The target is the branched-chain amino acid ABC transporter from Neisseria, possibly a single domain of it: MPNAYEEYQTALRQIDELMAYLRSHQSPACALAEEEDAVLIRLADWKTDLRPQHRAAMLEIGRYYQRYIESGGQS

The binder is a nanobody, its residues numbered sequentially from the first: EVQLVESGGGLVQPGGSLRLSCTTSTSISSLYAVGWYRQAPGKQRELVASITRGGRTNYADSMKGRFTISRDNARNTVFLEMNNLTTEDTAVYYCNALDGDIDSPLVMYWGQGTQVTVSS

Predicted starting complex, target first:
């Protein structure tokens, strides 16, 4: 089970990857694009303000990463 | 429940300027972010600008340099200053708020919209 420090370092890396992906890909459906806008706003704040005690945020970052990067990323 | 009231829309000539206002029913310092979307006839609603509680701004690329978002916490109001308007800026402008915190889910709220018409 990773400790809070390891989870925090993973979340910081995932934020950067998510921002890069969402800035280059925007859904053509209006409601999904609006959600993606909100996610980008959150990612910008998380990049500077996320702290290890923000465990709900780190879980949410992981869910976005799975949704946008892992599910869409085949190498 | 957060309520948003837009004002300041209207008819303006090309090259003109307008300032839109969005007043919130709660303190804007308690909202995660407040911003503006617009929807032109036959087009999808698109982000124009947003400003977070901490002051971080975000602008759509096509509006950068012409539009300025700002806030006045004492008035519970967010402003969109629009300069050098063209007919392509004709749209209904919607205030949008995100309620929540860095470590909580966000809830999205919308105003009713205010019409901006750029015509000679």

All the structures and binding effects described here were computed, and none was measured in an experiment.

Trial 1 made three mutations in the starting nanobody, which was the first working design: Y32L in CDR1, and D103S and L106G in CDR3. The triple variant was thought to leave this binder far less able to bind the target. In the working design, Y32 hydrogen-bonded to target D45 and lay against it, the D103 side chain bonded to the backbone of target A56 and A57, and L106 covered target R42. With the mutations, no reliable placement of the binder emerged. A likely reason is that the replacements removed polar groups and nonpolar bulk together, though the trial could not say which loss mattered most. The starting design was kept.

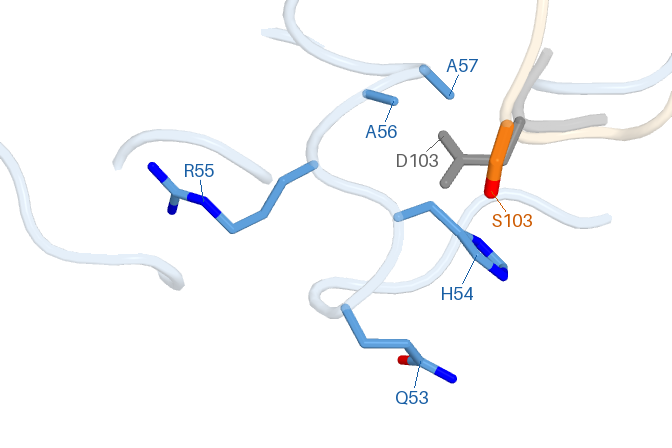
Close-up of D103S near target residues Q53, H54, R55, A56 and A57, with the old side chain in gray, the new one in orange and the target's residues in blue. In every panel, a dashed line is a polar contact in that particular model; a bond that most other predictions lack is treated as absent in the text.

Trial 2 made one mutation, P105L, in CDR3. What P105L did, by prediction, was reduce binding. P105 had only grazed target R42, and L105 only grazed target E60, so little changed at the position itself. Elsewhere, the side chain of framework residue Q44 lost its hydrogen bond to the backbone of target C30. Proline is more rigid than leucine, so the loop may have held its shape less well, but the contacts do not settle the matter. P105 stayed.

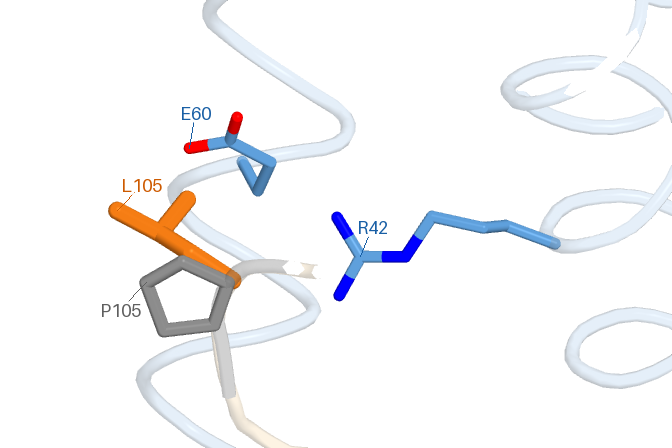
Close-up of P105L with target residues R42 and E60.

Trial 3 combined Y32I in CDR1, T52N in CDR2 and L106Y in CDR3. For this variant the predicted affinity was at parity with the working design. I32 gave up the hydrogen bond to target D45 and merely skimmed I41, R42 and D45, while N52 had no lasting contact. Y106 kept R42 and added A38. Binder R53 formed a salt bridge with D45, but R56 lost its own to the same residue, and the bonds from Q44 to C30 and from the D101 backbone to R42 also went. Gains and losses probably offset one another. None of the three mutations was carried forward.

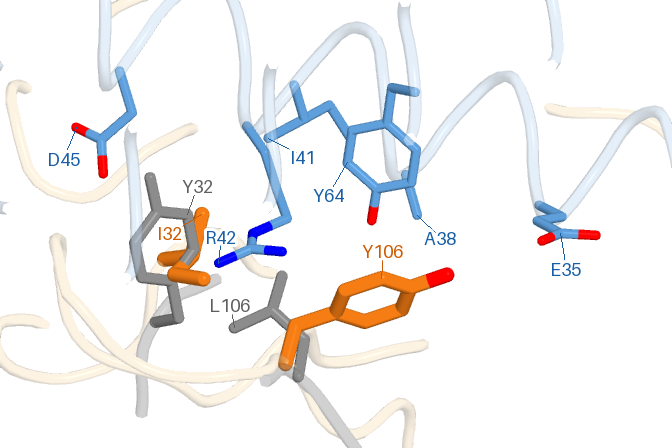
Close-up of Y32I and L106Y with target residues E35, A38, I41, R42, D45 and Y64.

Trial 4 combined Y32F in CDR1 with R56N and N58Y in CDR2. The variant was thought to leave this binder better able to bind the target. F32 gave up tyrosine's hydrogen bond to D45 but lay against I41, R42 and D45. N56 replaced the arginine's salt bridge to D45 with hydrogen bonds to D45 and D49, and sat against T48. Y58 covered L40 and I41, where N58 had only grazed I41. T52 also gained a hydrogen bond to D45, while I102 and D103 lost contact with H54. The larger aromatic surface at 58 plausibly suited these nonpolar target residues, but the three mutations were not separated. All three entered the working design.

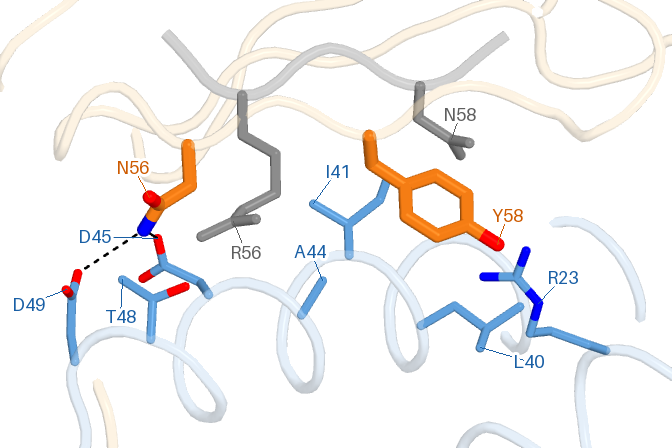
Close-up of R56N and N58Y with target residues R23, L40, I41, A44, D45, T48 and D49.

Trial 5 combined T52H and N56R in CDR2 with M108H in CDR3; N56R restored the starting residue. What the combination did, by prediction, was reduce binding severely. T52 had been hydrogen-bonded to D45, N56 had bonded to D45 and D49, and M108 had rested against E34. The variant gave no dependable pose, so the fate of these contacts is unknown. Histidine is bulkier than threonine and may have fitted poorly beside D45, but the blame cannot be assigned. The working design kept T52, N56 and M108.

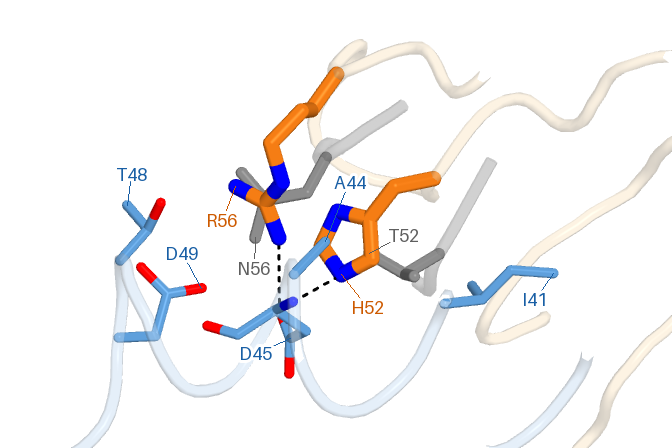
Close-up of N56R and T52H with target residues I41, A44, D45, T48 and D49.

Trial 6 made one mutation, S104G, in CDR3. For S104G the predicted affinity change was a gain. The hydrogen bond from residue 104 to R42 came from the binder's backbone, and it survived the loss of the serine side chain. Around it, N56 came to rest against D45, and Y58 moved from I41 towards M19 and A44, while the D101 backbone lost its bond to R42. Glycine's flexibility may have let the loop settle better, though the contacts alone do not prove it. G104 was carried forward.

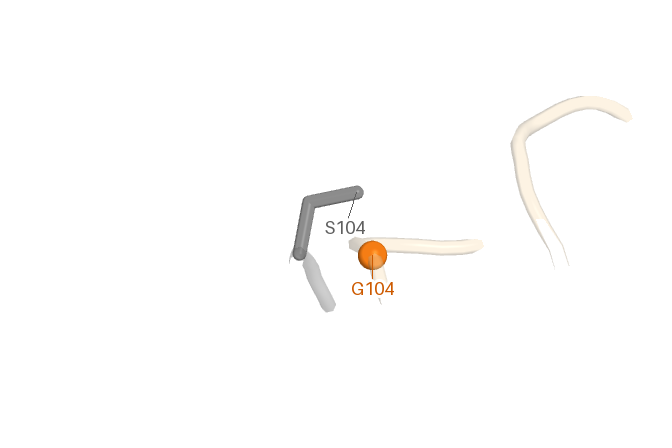
Close-up of S104G, with no target residue near enough to be drawn.

Trial 7 combined Y59W in CDR2 with I102Q and D103E in CDR3. The variant was thought to leave this binder far less able to bind the target. The Y59 backbone had hydrogen-bonded to target R23, I102 had lain against R42, D45 and W46, and D103 had only brushed R42, W46 and A56. The model found no trustworthy placement for the variant. Polar glutamine was probably a poor substitute for isoleucine beside W46, but the other two mutations may have contributed. The working design was unchanged.

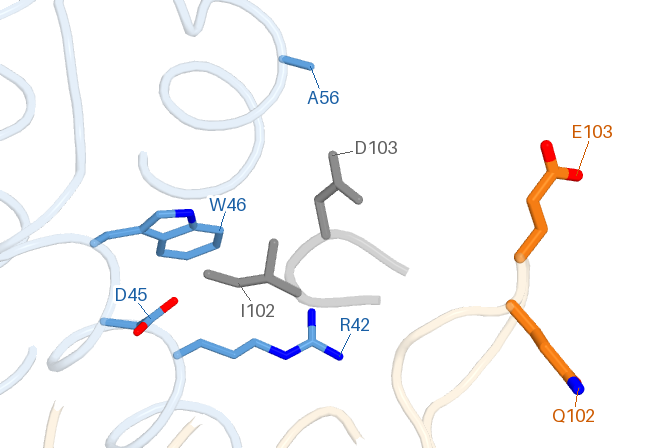
Close-up of I102Q and D103E, the variant laid onto the earlier design's pose, with target residues R42, D45, W46 and A56.

Trial 8 combined F32M in CDR1, Y58T in CDR2 and L106W in CDR3. What the combination did, by prediction, was reduce binding. M32 kept R42 and D45 but lost I41. Y58 had touched M19, R23, L40 and A44 and hydrogen-bonded to R23; T58 kept only L40. W106 added A38 to R42. The whole binder shifted, and although R53 formed salt bridges with D45 and D49, framework Y37 lost its hydrogen bond to D37. Threonine is probably too small to replace tyrosine's broad contact. None of the mutations was kept.

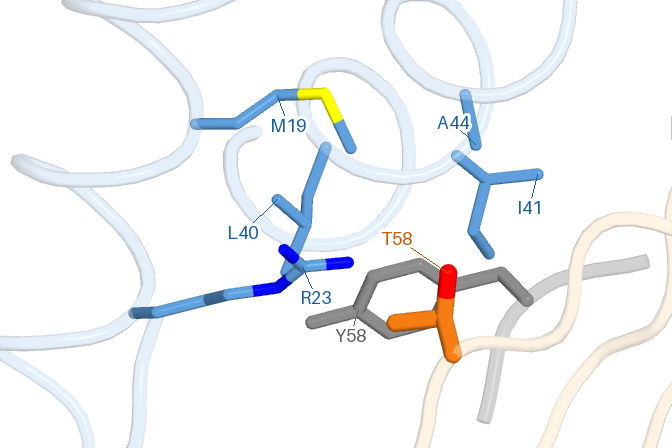
Close-up of Y58T with target residues M19, R23, L40, I41 and A44.

Trial 9 combined Y58M and Y59Q in CDR2 with P105W in CDR3. For this variant the predicted affinity change was a large loss. Y58 had been the main contact of the three, spanning M19, R23, L40 and A44; the Y59 backbone had bonded to R23, and P105 had barely met R42. No pose could be relied on for the variant. Methionine is nonpolar but lacks tyrosine's aromatic ring and hydroxyl, which may have mattered, though all three positions changed at once. Y58, Y59 and P105 remained.

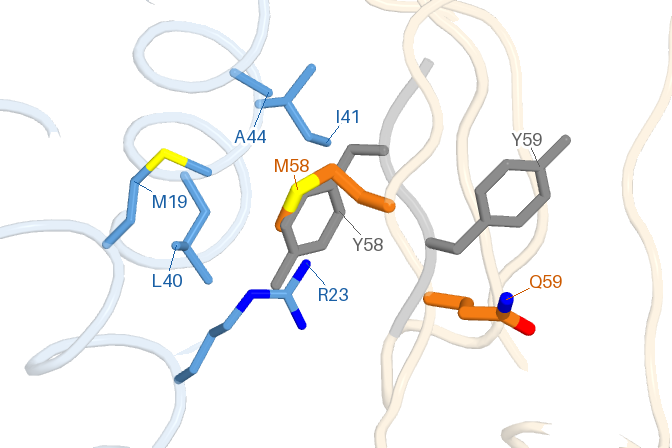
Close-up of Y58M and Y59Q with target residues M19, R23, L40, I41 and A44.

Trial 10 combined F32L in CDR1 with L98F and G104P in CDR3. The variant was thought to leave this binder far less able to bind the target. L32 merely grazed R42, whereas F32 had covered I41, R42 and D45. F98 kept A38 and gained I41, but P104 lost the backbone hydrogen bond to R42 and had no stable contact at all. Y58 also came away from M19 and A44. Rigid proline in place of flexible glycine may have disturbed the loop, although the loss at 32 is an equally fair suspect. The working design stood.

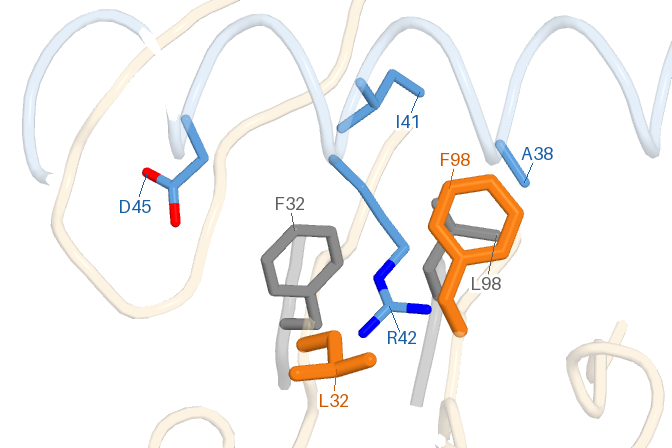
Close-up of F32L and L98F with target residues A38, I41, R42 and D45.

Trial 11 combined F32L in CDR1 with S50G and Y58R in CDR2. What the combination did, by prediction, was reduce binding sharply. L32 kept only D45, and G50 lost the contact S50 had made with I41. R58 formed a salt bridge with D37 and a hydrogen bond to Q26, but the binder shifted, Y37 and L47 lost contacts with D37 and I41 respectively, and T52 lost its bond to D45. The new charge pairing apparently did not repay the contacts given up. F32, S50 and Y58 stayed.

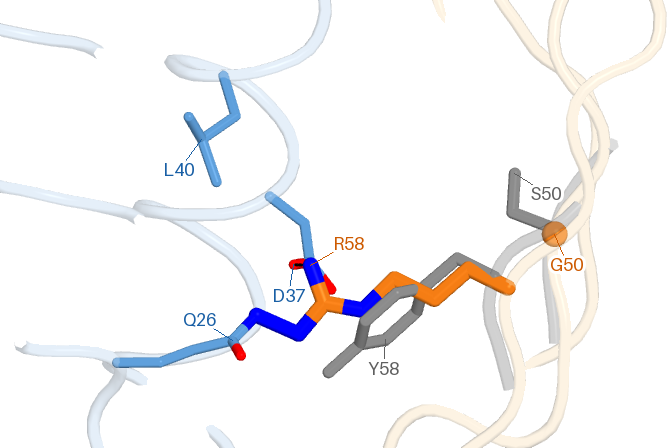
Close-up of Y58R and S50G, the old binder laid onto the new pose, with target residues Q26, D37 and L40.

Trial 12 combined F32W in CDR1 with D101E and I102L in CDR3. For this variant the predicted affinity change was a loss. W32 held I41 and R42 but not D45, and E101 grazed R42 just as D101 had. L102 kept its backbone bond to R42 and its contact with W46 and reached A56 and A57, but left D45. N56 also lost its contact with D45, and Y58 left M19 and A44. Tryptophan's extra size may have pushed neighbors aside, but this remains a guess. The mutations were dropped.

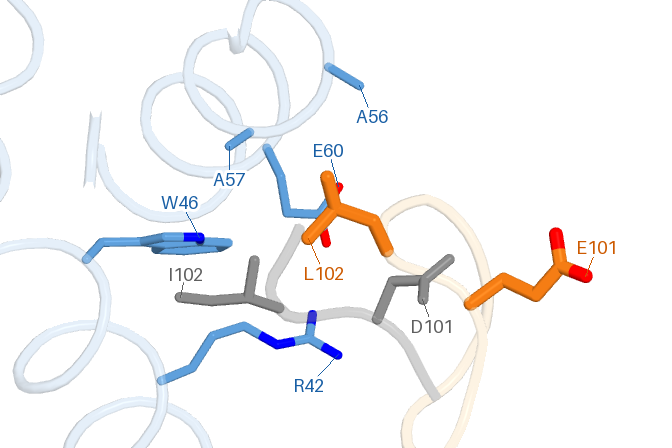
Close-up of I102L and D101E, the old binder laid onto the new pose, with target residues R42, W46, A56, A57 and E60.

Trial 13 combined three CDR3 mutations: L98T, D101N and L106I. The variant was thought to leave this binder better able to bind the target. T98 only skimmed A38, where L98 had lain firmly, and N101 still just grazed R42. I106, however, covered both A38 and R42. F32 moved from I41 to W46, Y58 returned to I41, and I102 added A56. The compact, nonpolar isoleucine plausibly took over the contact with A38 that leucine 98 gave up, but the shares of the three mutations are unknown. All three were carried forward.

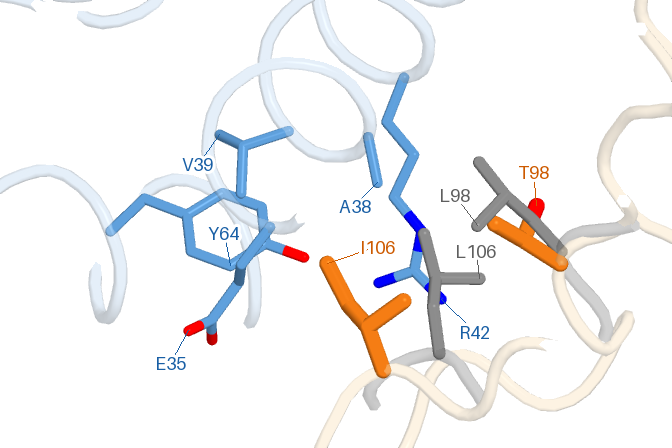
Close-up of L106I and L98T, the old binder laid onto the new pose, with target residues E35, A38, V39, R42 and Y64.

Trial 14 combined A33S in CDR1 with N101D and I102P in CDR3; N101D reversed a mutation just adopted. What the combination did, by prediction, was reduce binding greatly. S33 brushed I41 as A33 had. D101, P102 and G104 all made backbone hydrogen bonds to R42, yet P102 kept only W46 of the surface that I102 had covered, losing A56 and A57, and F32 left W46. The lost nonpolar contact probably outweighed the added bonds. The working design kept A33, N101 and I102.

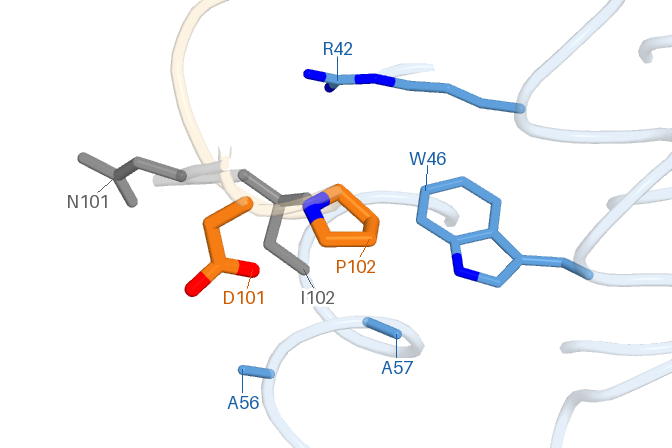
Close-up of I102P and N101D with target residues R42, W46, A56 and A57.

Trial 15 made one mutation, I106F, in CDR3. For I106F the predicted affinity change was a loss. F106 retained A38 and R42 and even added V39. The cost appeared elsewhere: F32 moved from W46 back to I41, I102 lost R42, and the Q44 side chain lost its hydrogen bond to the backbone of target P28. The bulkier ring probably disturbed its neighbors more than its extra contact was worth. I106 stayed.

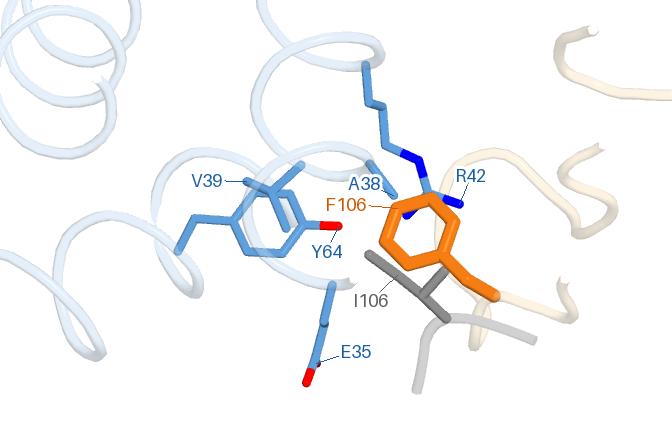
Close-up of I106F with target residues E35, A38, V39, R42 and Y64.

Trial 16 combined S50K in CDR2 with D99L and G104S in CDR3; G104S restored the starting serine. The variant was thought to leave this binder far less able to bind the target. S50 had rested against I41, D99 had skimmed R42, and G104 had skimmed E60. The model gave no placement worth trusting. A long, charged lysine was probably ill-suited to the nonpolar I41, but the trial did not isolate it. The working design was unchanged.

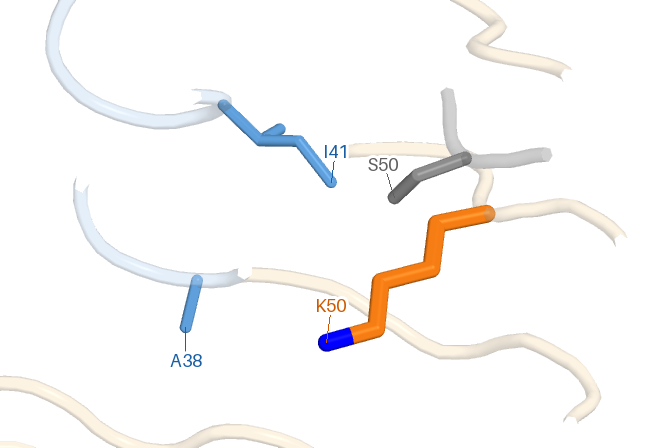
Close-up of S50K with target residues A38 and I41.

Trial 17 combined T52K in CDR2 with I102Q and M108K in CDR3. What the combination did, by prediction, was reduce binding drastically. T52 had hydrogen-bonded to D45, I102 had covered R42, W46, A56 and A57, and M108 had lain against E34. Both lysines faced acidic residues, yet no credible pose resulted. Any attraction between charges may have been outweighed by placing polar glutamine where isoleucine had met nonpolar surface. T52, I102 and M108 were retained.

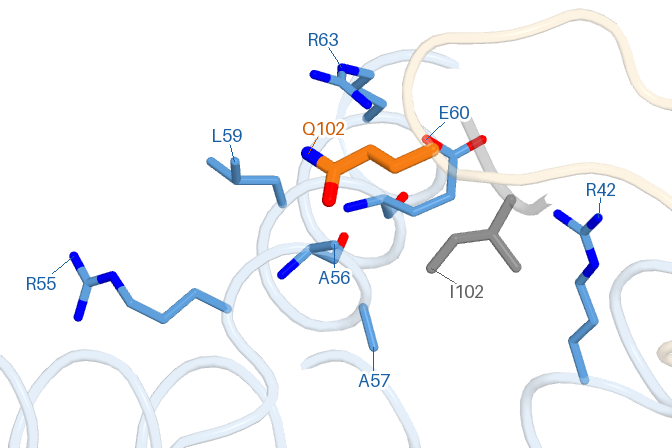
Close-up of I102Q, the variant laid onto the earlier design's pose, with target residues R42, R55, A56, A57, L59, E60 and R63.

Trial 18 combined S50T and Y58N in CDR2 with I102L in CDR3. For this variant the predicted affinity change was a large loss. T50 kept I41, but N58, the starting residue, only grazed it, and L47 lost it altogether. L102 kept W46, A56 and A57 but not R42, and N56 exchanged its packing against T48 for a hydrogen bond. Asparagine's smaller, more polar side chain probably covered I41 less well than tyrosine, though the trial did not separate the three. None was adopted.

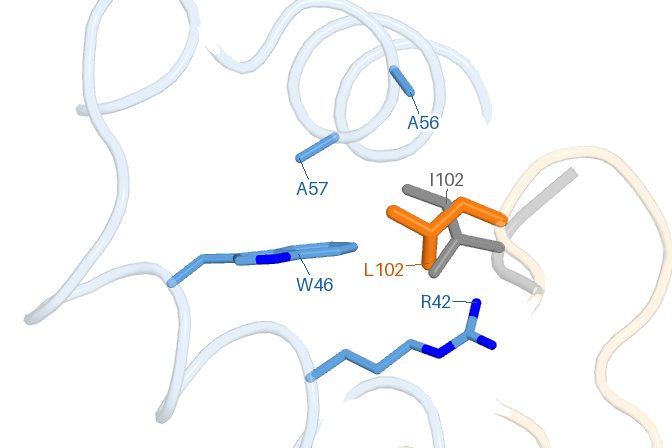
Close-up of I102L with target residues R42, W46, A56 and A57.

The best design overall was therefore the one reached in trial 13, carrying Y32F, R56N, N58Y, L98T, D101N, S104G and L106I. It was predicted to bind far better than the starting nanobody: EVQLVESGGGLVQPGGSLRLSCTTSTSISSLFAVGWYRQAPGKQRELVASITRGGNTYYADSMKGRFTISRDNARNTVFLEMNNLTTEDTAVYYCNATDGNIDGPIVMYWGQGTQVTVSS

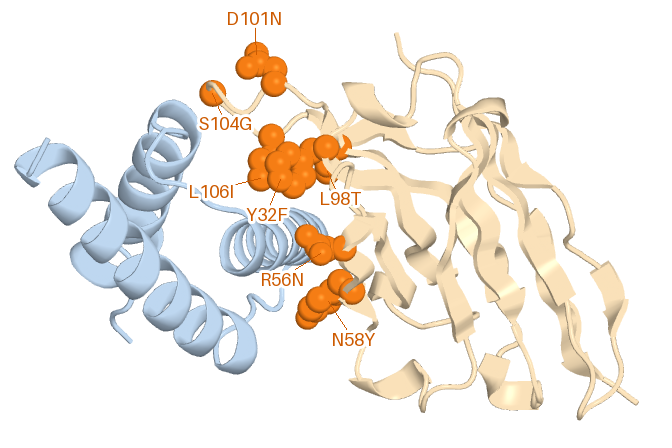
The whole final complex, with the target in pale blue, the binder in pale orange and the side chains that differ from the start shown as orange spheres.

What this target appears to want is a binder that joins nonpolar cover to well-placed polar contacts. The predictions favor isoleucine at 102, against W46, A56 and A57; glutamine, leucine and proline there all appeared in losing combinations. They favor a compact isoleucine at 106, over A38 and R42, and the single change to phenylalanine argues against more bulk. Tyrosine at 58, facing I41, was in every design that improved on the one bearing N58, and each combination that replaced it lost. Phenylalanine at 32 has similar but less certain support, since it was never tested alone.

Around the acidic D45 and D49, the predictions favor modest polar side chains, T52 and N56, over larger or charged ones. Serine at 50 suits the space beside I41; glycine, lysine and threonine all came in losing sets. In the CDR3 loop, G104 and P105 have the clearest support, each from a single mutation. On the framework side, Y37 and R45 met D37 and E34 through a hydrogen bond and a salt bridge; they were never varied, so their value is inferred from contacts alone.

The main things to avoid are polar replacements at 102, shrinking the side chain at 58, and adding positive charge merely because the target has acids nearby. Arginine at 56 or 58, and lysine at 50, 52 or 108, all came in combinations predicted to bind far worse than the working design of the time, though no trial tested any of them alone.